# A minibinder against a Bacillota sporulation protein

Target, a sporulation protein from Bacillota (possibly one domain of it): MSKIRKSPQKQTAIRAKEAFTESLRLPRDVMLGASILTLIGDTELLVENYRGILEYTQECILLQGKHTRIRIEGCCLKIVYYTNEDMKIAGKISGVRYL

Starting binder, 94 residues: GEYIIDISEEFKKLKNEEKFLLELFQIVDEVHDKYKALGKDVSIKVLIEPEEEKGKGIVIEKLNIVVEPKDEDVYKELKEKLDKLVEKIKKLEQ

In silico complex, binder last:
Amino acid sequence: MSKIRKSPQKQTAIRAKEAFTESLRLPRDVMLGASILTLIGDTELLVENYRGILEYTQECILLQGKHTRIRIEGCCLKIVYYTNEDMKIAGKISGVRYL
Amino acid sequence: GEYIIDISEEFKKLKNEEKFLLELFQIVDEVHDKYKALGKDVSIKVLIEPEEEKGKGIVIEKLNIVVEPKDEDVYKELKEKLDKLVEKIKKLEQ
């Protein structure tokens, strides 16, 4: 049952996708813990399903995903909050690279 | 060269890793921004080394803060703030 407690903005997007996604088969890897990145312009990045933080500077945040590492590049980067599963990064984002 | 602040052993004893790391990042940001405004070009990097332990999954093996190039003022302020943070979190966990 729906006990996922996500931000209101993300919750709304999930509900819209639920109606559309029932007609599609998503890859099992996506459902088994692929990291999900939601970029709002070039100033906010929400990361879901990451496994850990490996490196932090104001120009580079390196995260461990299940199968890949995710490098967020930019300037004035700050981690606004994070939990075991979700993280919000703010700043000026110039790139996201998979390693 | 560089100065390294190794807080791996202190970090492993803490129960609330998320709160500690968030406050650590805030301290790093504060110190970096202060000294950049004073004209210093000093990098402060937080390095977190995970390790998989049998029966425990992934744990944090090392937590280092690197100041490069060497700068005594940046290092001392950072070290002082980090020591206070460790003590603060230990008290909250009591």

## The site

The site covers the target's strand residues Arg51 to Thr57 and Lys78 to Tyr82, along with adjoining loops. Binder strand 2 forms backbone hydrogen bonds with target Leu54 and Tyr56, while binder helix 2 lies across the surface from target Tyr82 to Gln58.

All structures and binding outcomes here are predictions, with no experimental measurements behind them. Each design is made from the baseline, the best design so far, and compared with it.

## Strand 3 and helix 2

The first design changes binder Ile58, which rests against target Arg51, to Val. For this binder, the edit is predicted to be about neutral for binding, and the baseline stays. Val58 has no lasting target contact, suggesting that the contact it loses contributes little.

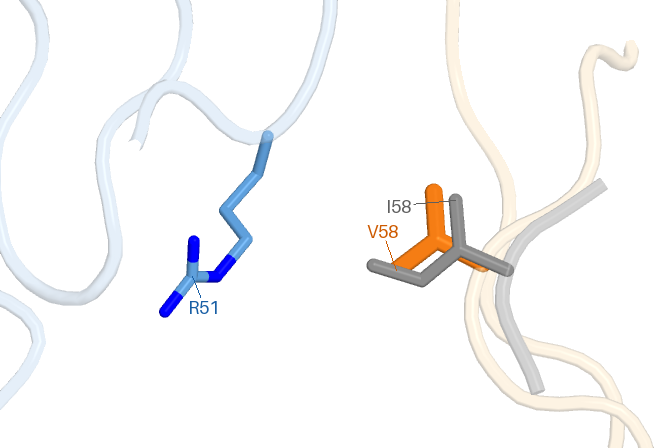
Ile58 to Val beside target Arg51, with the old side chain in gray, the new one in orange and target residues in blue. Only one of the repeated predictions is pictured each time, with dashes for its possible hydrogen bonds; the text goes by what most predictions agree on, which may be fewer bonds.

Binder Leu21, which lies against target Tyr82, becomes Lys. The predicted effect on binding is essentially null, and Leu stays. Lys21 still meets Tyr82, plausibly through its aliphatic stem. Binder Phe25 also reaches that ring, while binder Asp29 loses its salt bridge to target Lys78.

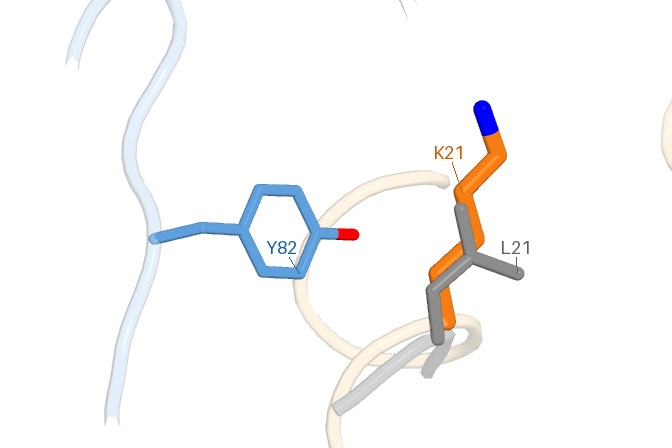
Leu21 to Lys beside target Tyr82.

The next design pairs Leu22 to His with His32 to Phe. Binder Leu22 grazes target Ile79 through Tyr82, and binder His32 leans on target Gln58. Predicted affinity goes down, and neither edit is kept. No reliable pose emerges, so contacts cannot show which edit is responsible.

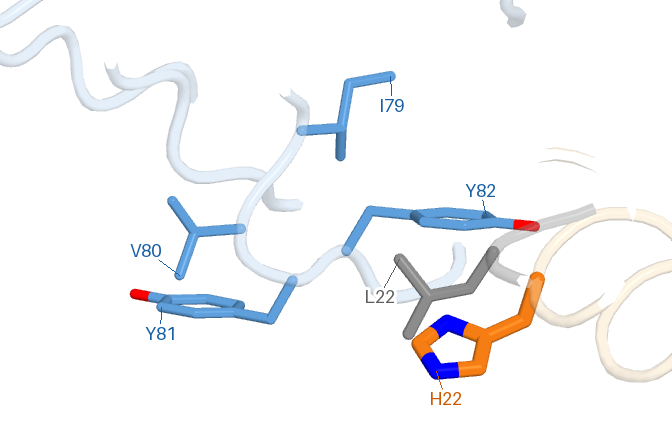
Leu22 to His near target Ile79, Val80, Tyr81 and Tyr82.

## Around target Tyr56

On binder strand 2, Val46 to Ile comes with Ile48 to Glu. Val46 contacts target Tyr56, and Ile48 contacts target Ile53 and Leu54. In the predictions this mutant looks like a step backward, and it is dropped. Both backbone hydrogen bonds survive, but Glu48 loses the side-chain packing, and the binder's salt bridge to target Lys78 disappears. A carboxylate probably suits this nonpolar patch poorly, although Ile46 may share the blame.

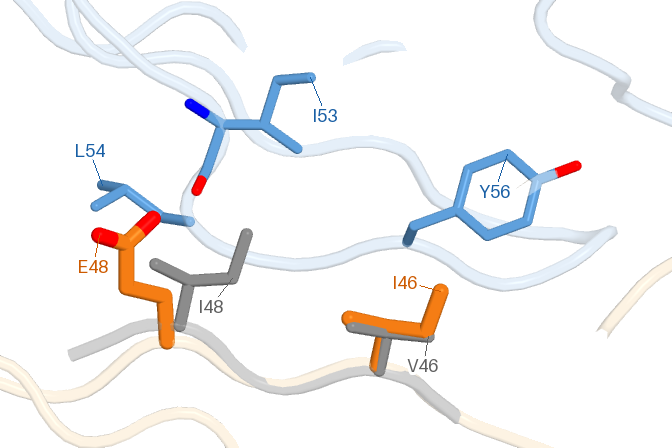
Val46 to Ile and Ile48 to Glu with target Ile53, Leu54 and Tyr56, the old binder overlaid on the new pose.

Binder Asp29 becomes Leu. The aspartate sits against target Tyr56, hydrogen-bonds to Tyr56 and Gln58, and pairs with Lys78. The edit is predicted to hinder binding greatly, so Asp stays. The variant cannot be placed with confidence. Leucine's side chain can make none of those polar interactions, which likely explains the loss.

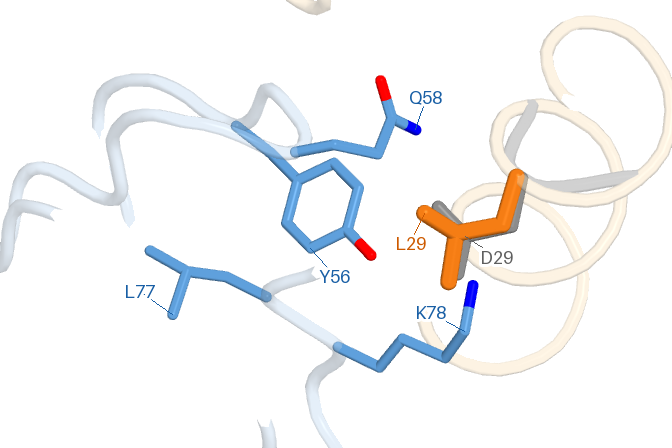
Asp29 to Leu, overlaid on the earlier pose, with target Tyr56, Gln58 and Lys78.

Leu21 to Ser and Val46 to Met alter binder residues touching target Tyr82 and Tyr56, respectively. The computed effect on binding is strongly unfavorable, and both are discarded. The pose is again uncertain. Serine may be too small to cover Tyr82, or methionine too long beside Tyr56.

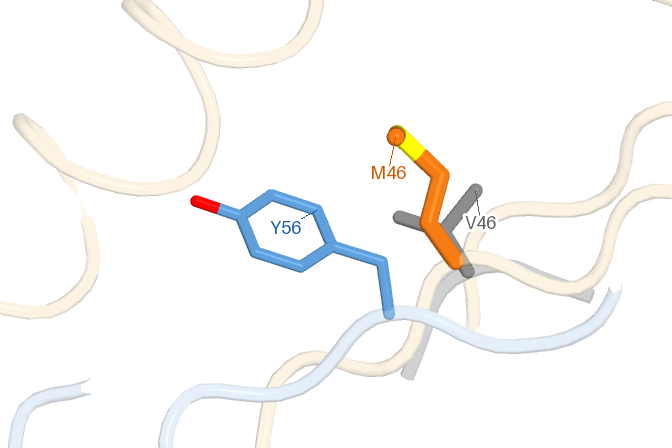
Val46 to Met beside target Tyr56.

## Helix 2 and the target's loops

Binder Glu18 becomes Pro. The glutamate touches target Tyr82 and Thr83, with hydrogen bonds from its backbone to Tyr82 and from its side chain to the backbone of Asn84. Predicted affinity goes up, making this the baseline. Pro18 keeps only the packing and hydrogen bond with Tyr82. No new contact explains the gain, though proline may steady the backbone early in the helix.

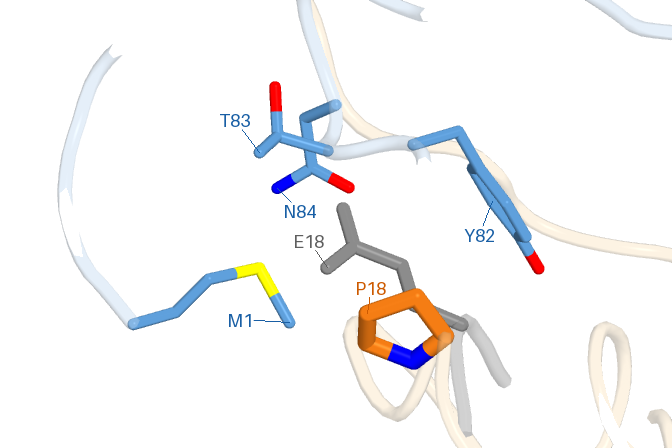
Glu18 to Pro with target Tyr82, Thr83 and Asn84.

Binder His32, which in this baseline both touches and hydrogen-bonds to target Gln58, becomes Tyr. The modelled mutant looks like a large improvement and becomes the baseline. Tyr32 stays against Gln58 and hydrogen-bonds to target Glu59 instead. Its longer reach probably lets the ring cover one loop residue while the hydroxyl engages the next.

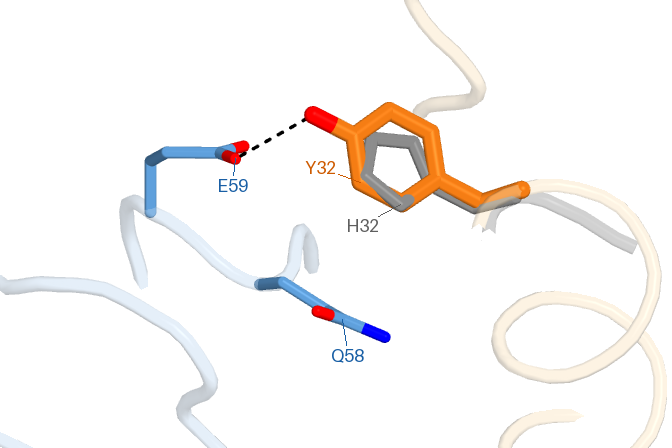
His32 to Tyr with target Gln58 and Glu59.

## The nonpolar center

Binder Val46, which sits against target Tyr56 and pairs with its backbone, becomes Leu. For this binder, the edit is predicted to hinder binding severely, and Val stays. Leu46 retains both interactions and binder Phe25 gains target Tyr82, so the contacts do not explain the drop. Valine's compact, beta-branched shape may fit this strand position better.

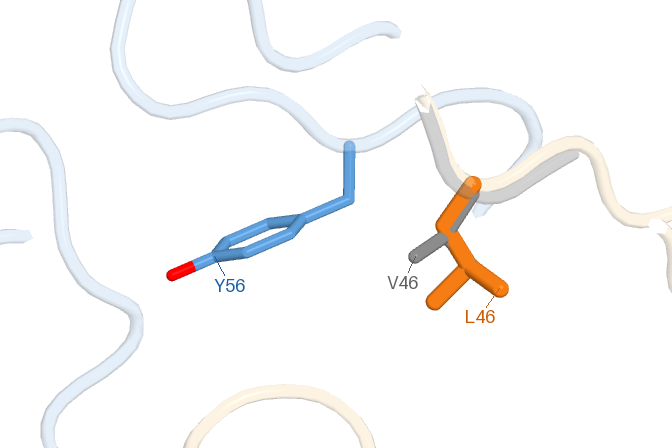
Val46 to Leu beside target Tyr56.

Leu22 to Gln is combined with Ile44 to Leu. Binder Leu22 now rests on target Ile79, Tyr81 and Tyr82, while binder Ile44 only brushes target Tyr56 and Thr57. The predicted effect on binding is strongly unfavorable, and the baseline stands. The pose moves, Gln22 keeps only Tyr82, and Leu44 remains peripheral. Binder Asp33 and Ile58 lose their baseline contacts with target Gln58 and Tyr82, respectively. Lost nonpolar packing at position 22 is a plausible cause, but neither edit is tested alone.

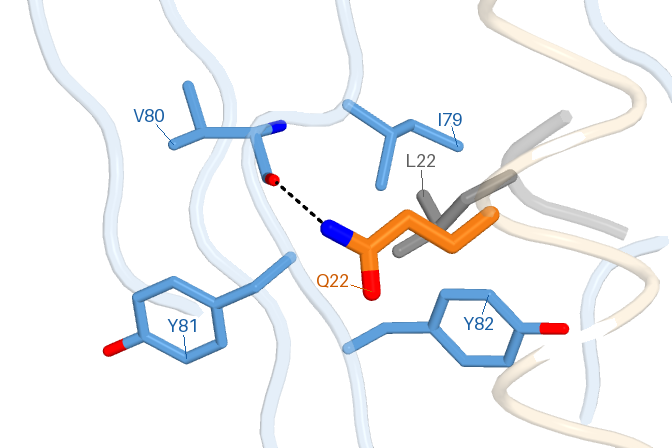
Leu22 to Gln with target Ile79, Val80, Tyr81 and Tyr82.

Binder Phe25, nestled against target Ile53, Tyr56 and Ile79, becomes Met. Computed affinity falls, so Phe stays. Met25 reaches the same residues, while binder Ile58 moves from target Tyr82 to Arg51. A rigid aromatic ring probably fills this patch better than a flexible chain.

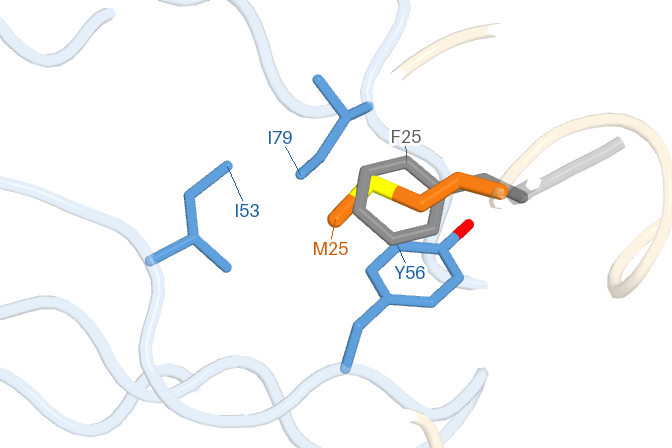
Phe25 to Met with target Ile53, Tyr56 and Ile79.

## Strand 2 near target Gly52 and Leu54

Pro50 to Leu comes with Val67 to Ile. Binder Pro50 touches target Leu54, whereas Val67, on binder strand 3, has no stable target contact. This mutant looks like an improvement in predicted binding, and both edits enter the baseline. The pose shifts, with Leu50 covering target Gly52 as well as Leu54 and Ile67 still off the interface. Broader packing may help, as may an internal effect of Ile67, and the two cannot be separated.

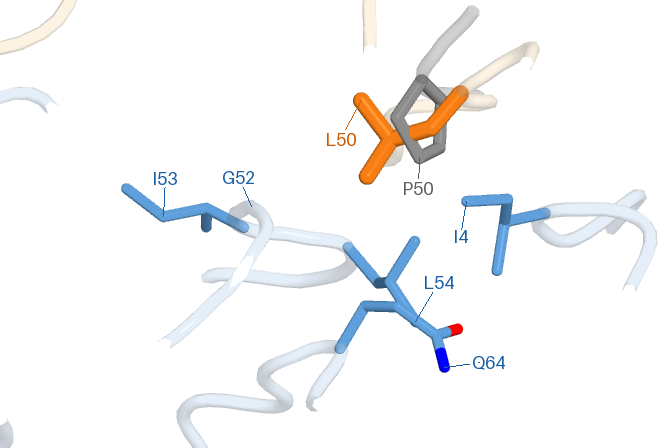
Pro50 to Leu with target Gly52, Ile53 and Leu54, the old binder overlaid on the new pose.

Binder Leu50, lying over target Gly52 and Leu54, next becomes Lys. The edit is expected to hinder binding and is not kept. Lys50 only skims target Arg51 and Gly52. It likely gives up useful nonpolar packing, and its charge may be unwelcome near Arg51.

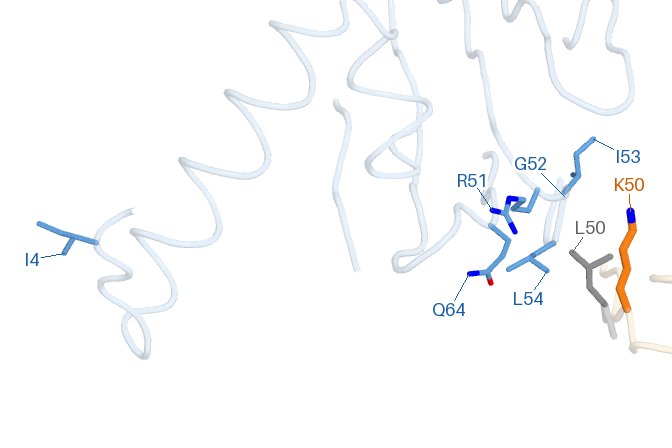
Leu50 to Lys with target Arg51, Gly52 and Leu54.

Binder Glu49, which has no persistent target contact, becomes Val. The modelled effect on binding is unfavorable, and Glu stays. Val49 makes no steady contact either, so the interface offers no explanation. This position may prefer a polar side chain facing solvent.

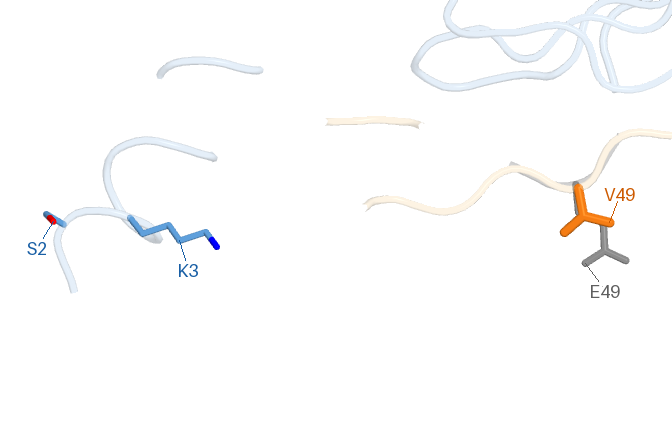
Glu49 to Val with target Ser2 and Lys3.

Asp29 to Val is paired with Leu50 to Met. Binder Asp29 touches and hydrogen-bonds to target Tyr56 and Gln58, and binder Leu50 covers target Gly52 and Leu54. Predicted affinity drops sharply, and both edits are dropped. No dependable pose results. Loss of the aspartate's hydrogen bonds would agree with Asp29 to Leu, though Met50 may contribute.

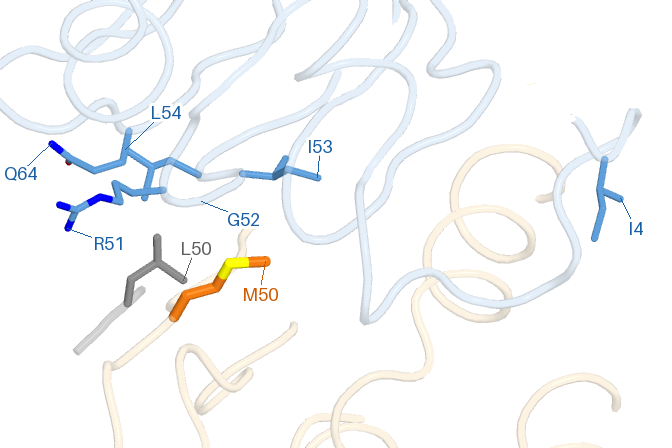
Leu50 to Met with target Arg51, Gly52 and Leu54.

Binder Glu49, still without a steady target partner, becomes Lys. In the predictions this mutant looks like a wash, and the baseline is unchanged. Lys49 also has no lasting contact. Since either charge is tolerated and Val fares worse, a long polar side chain seems to matter more than its sign.

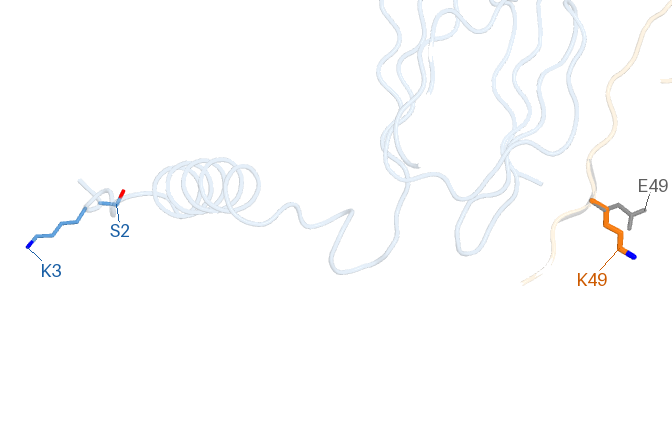
Glu49 to Lys with target Ser2 and Lys3.

## The whole interface

The best design carries Glu18 to Pro, His32 to Tyr, Pro50 to Leu and Val67 to Ile. It is predicted to bind far better than the start, with a confidently modelled interface.

Final binder: GEYIIDISEEFKKLKNEPKFLLELFQIVDEVYDKYKALGKDVSIKVLIELEEEKGKGIVIEKLNIVIEPKDEDVYKELKEKLDKLVEKIKKLEQ

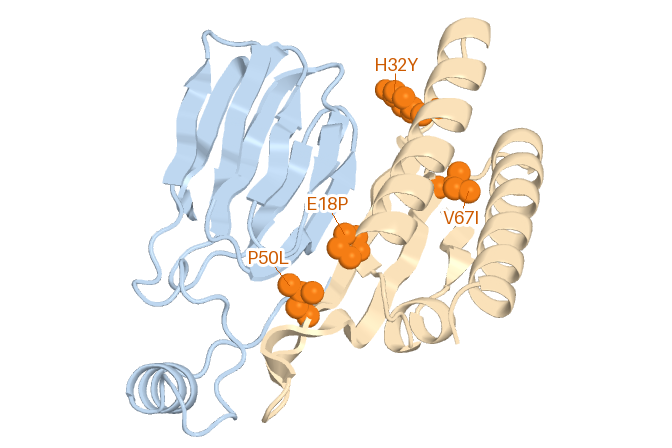
The final complex, with the target in pale blue, the binder in pale orange and side chains that differ from the start as orange spheres.

On binder helix 2, the predictions favor Pro18 beside target Tyr82, aromatic Phe25 over target Ile53, Tyr56 and Ile79, and probably nonpolar Leu22 against Ile79. They also favor hydrogen bonding from binder Asp29 to target Tyr56 and Gln58, and from binder Tyr32 to target Glu59.

On binder strand 2, they favor backbone pairing with target Leu54 and Tyr56, supported by compact Val46, nonpolar Leu50 and probably nonpolar Ile48. Lys at binder position 21 or 49 and Val at 58 are tolerated. The predictions argue against a nonpolar replacement for Asp29, Met at 25, a larger side chain at 46, Val at 49, Lys at 50 and, less certainly, a charge at 48.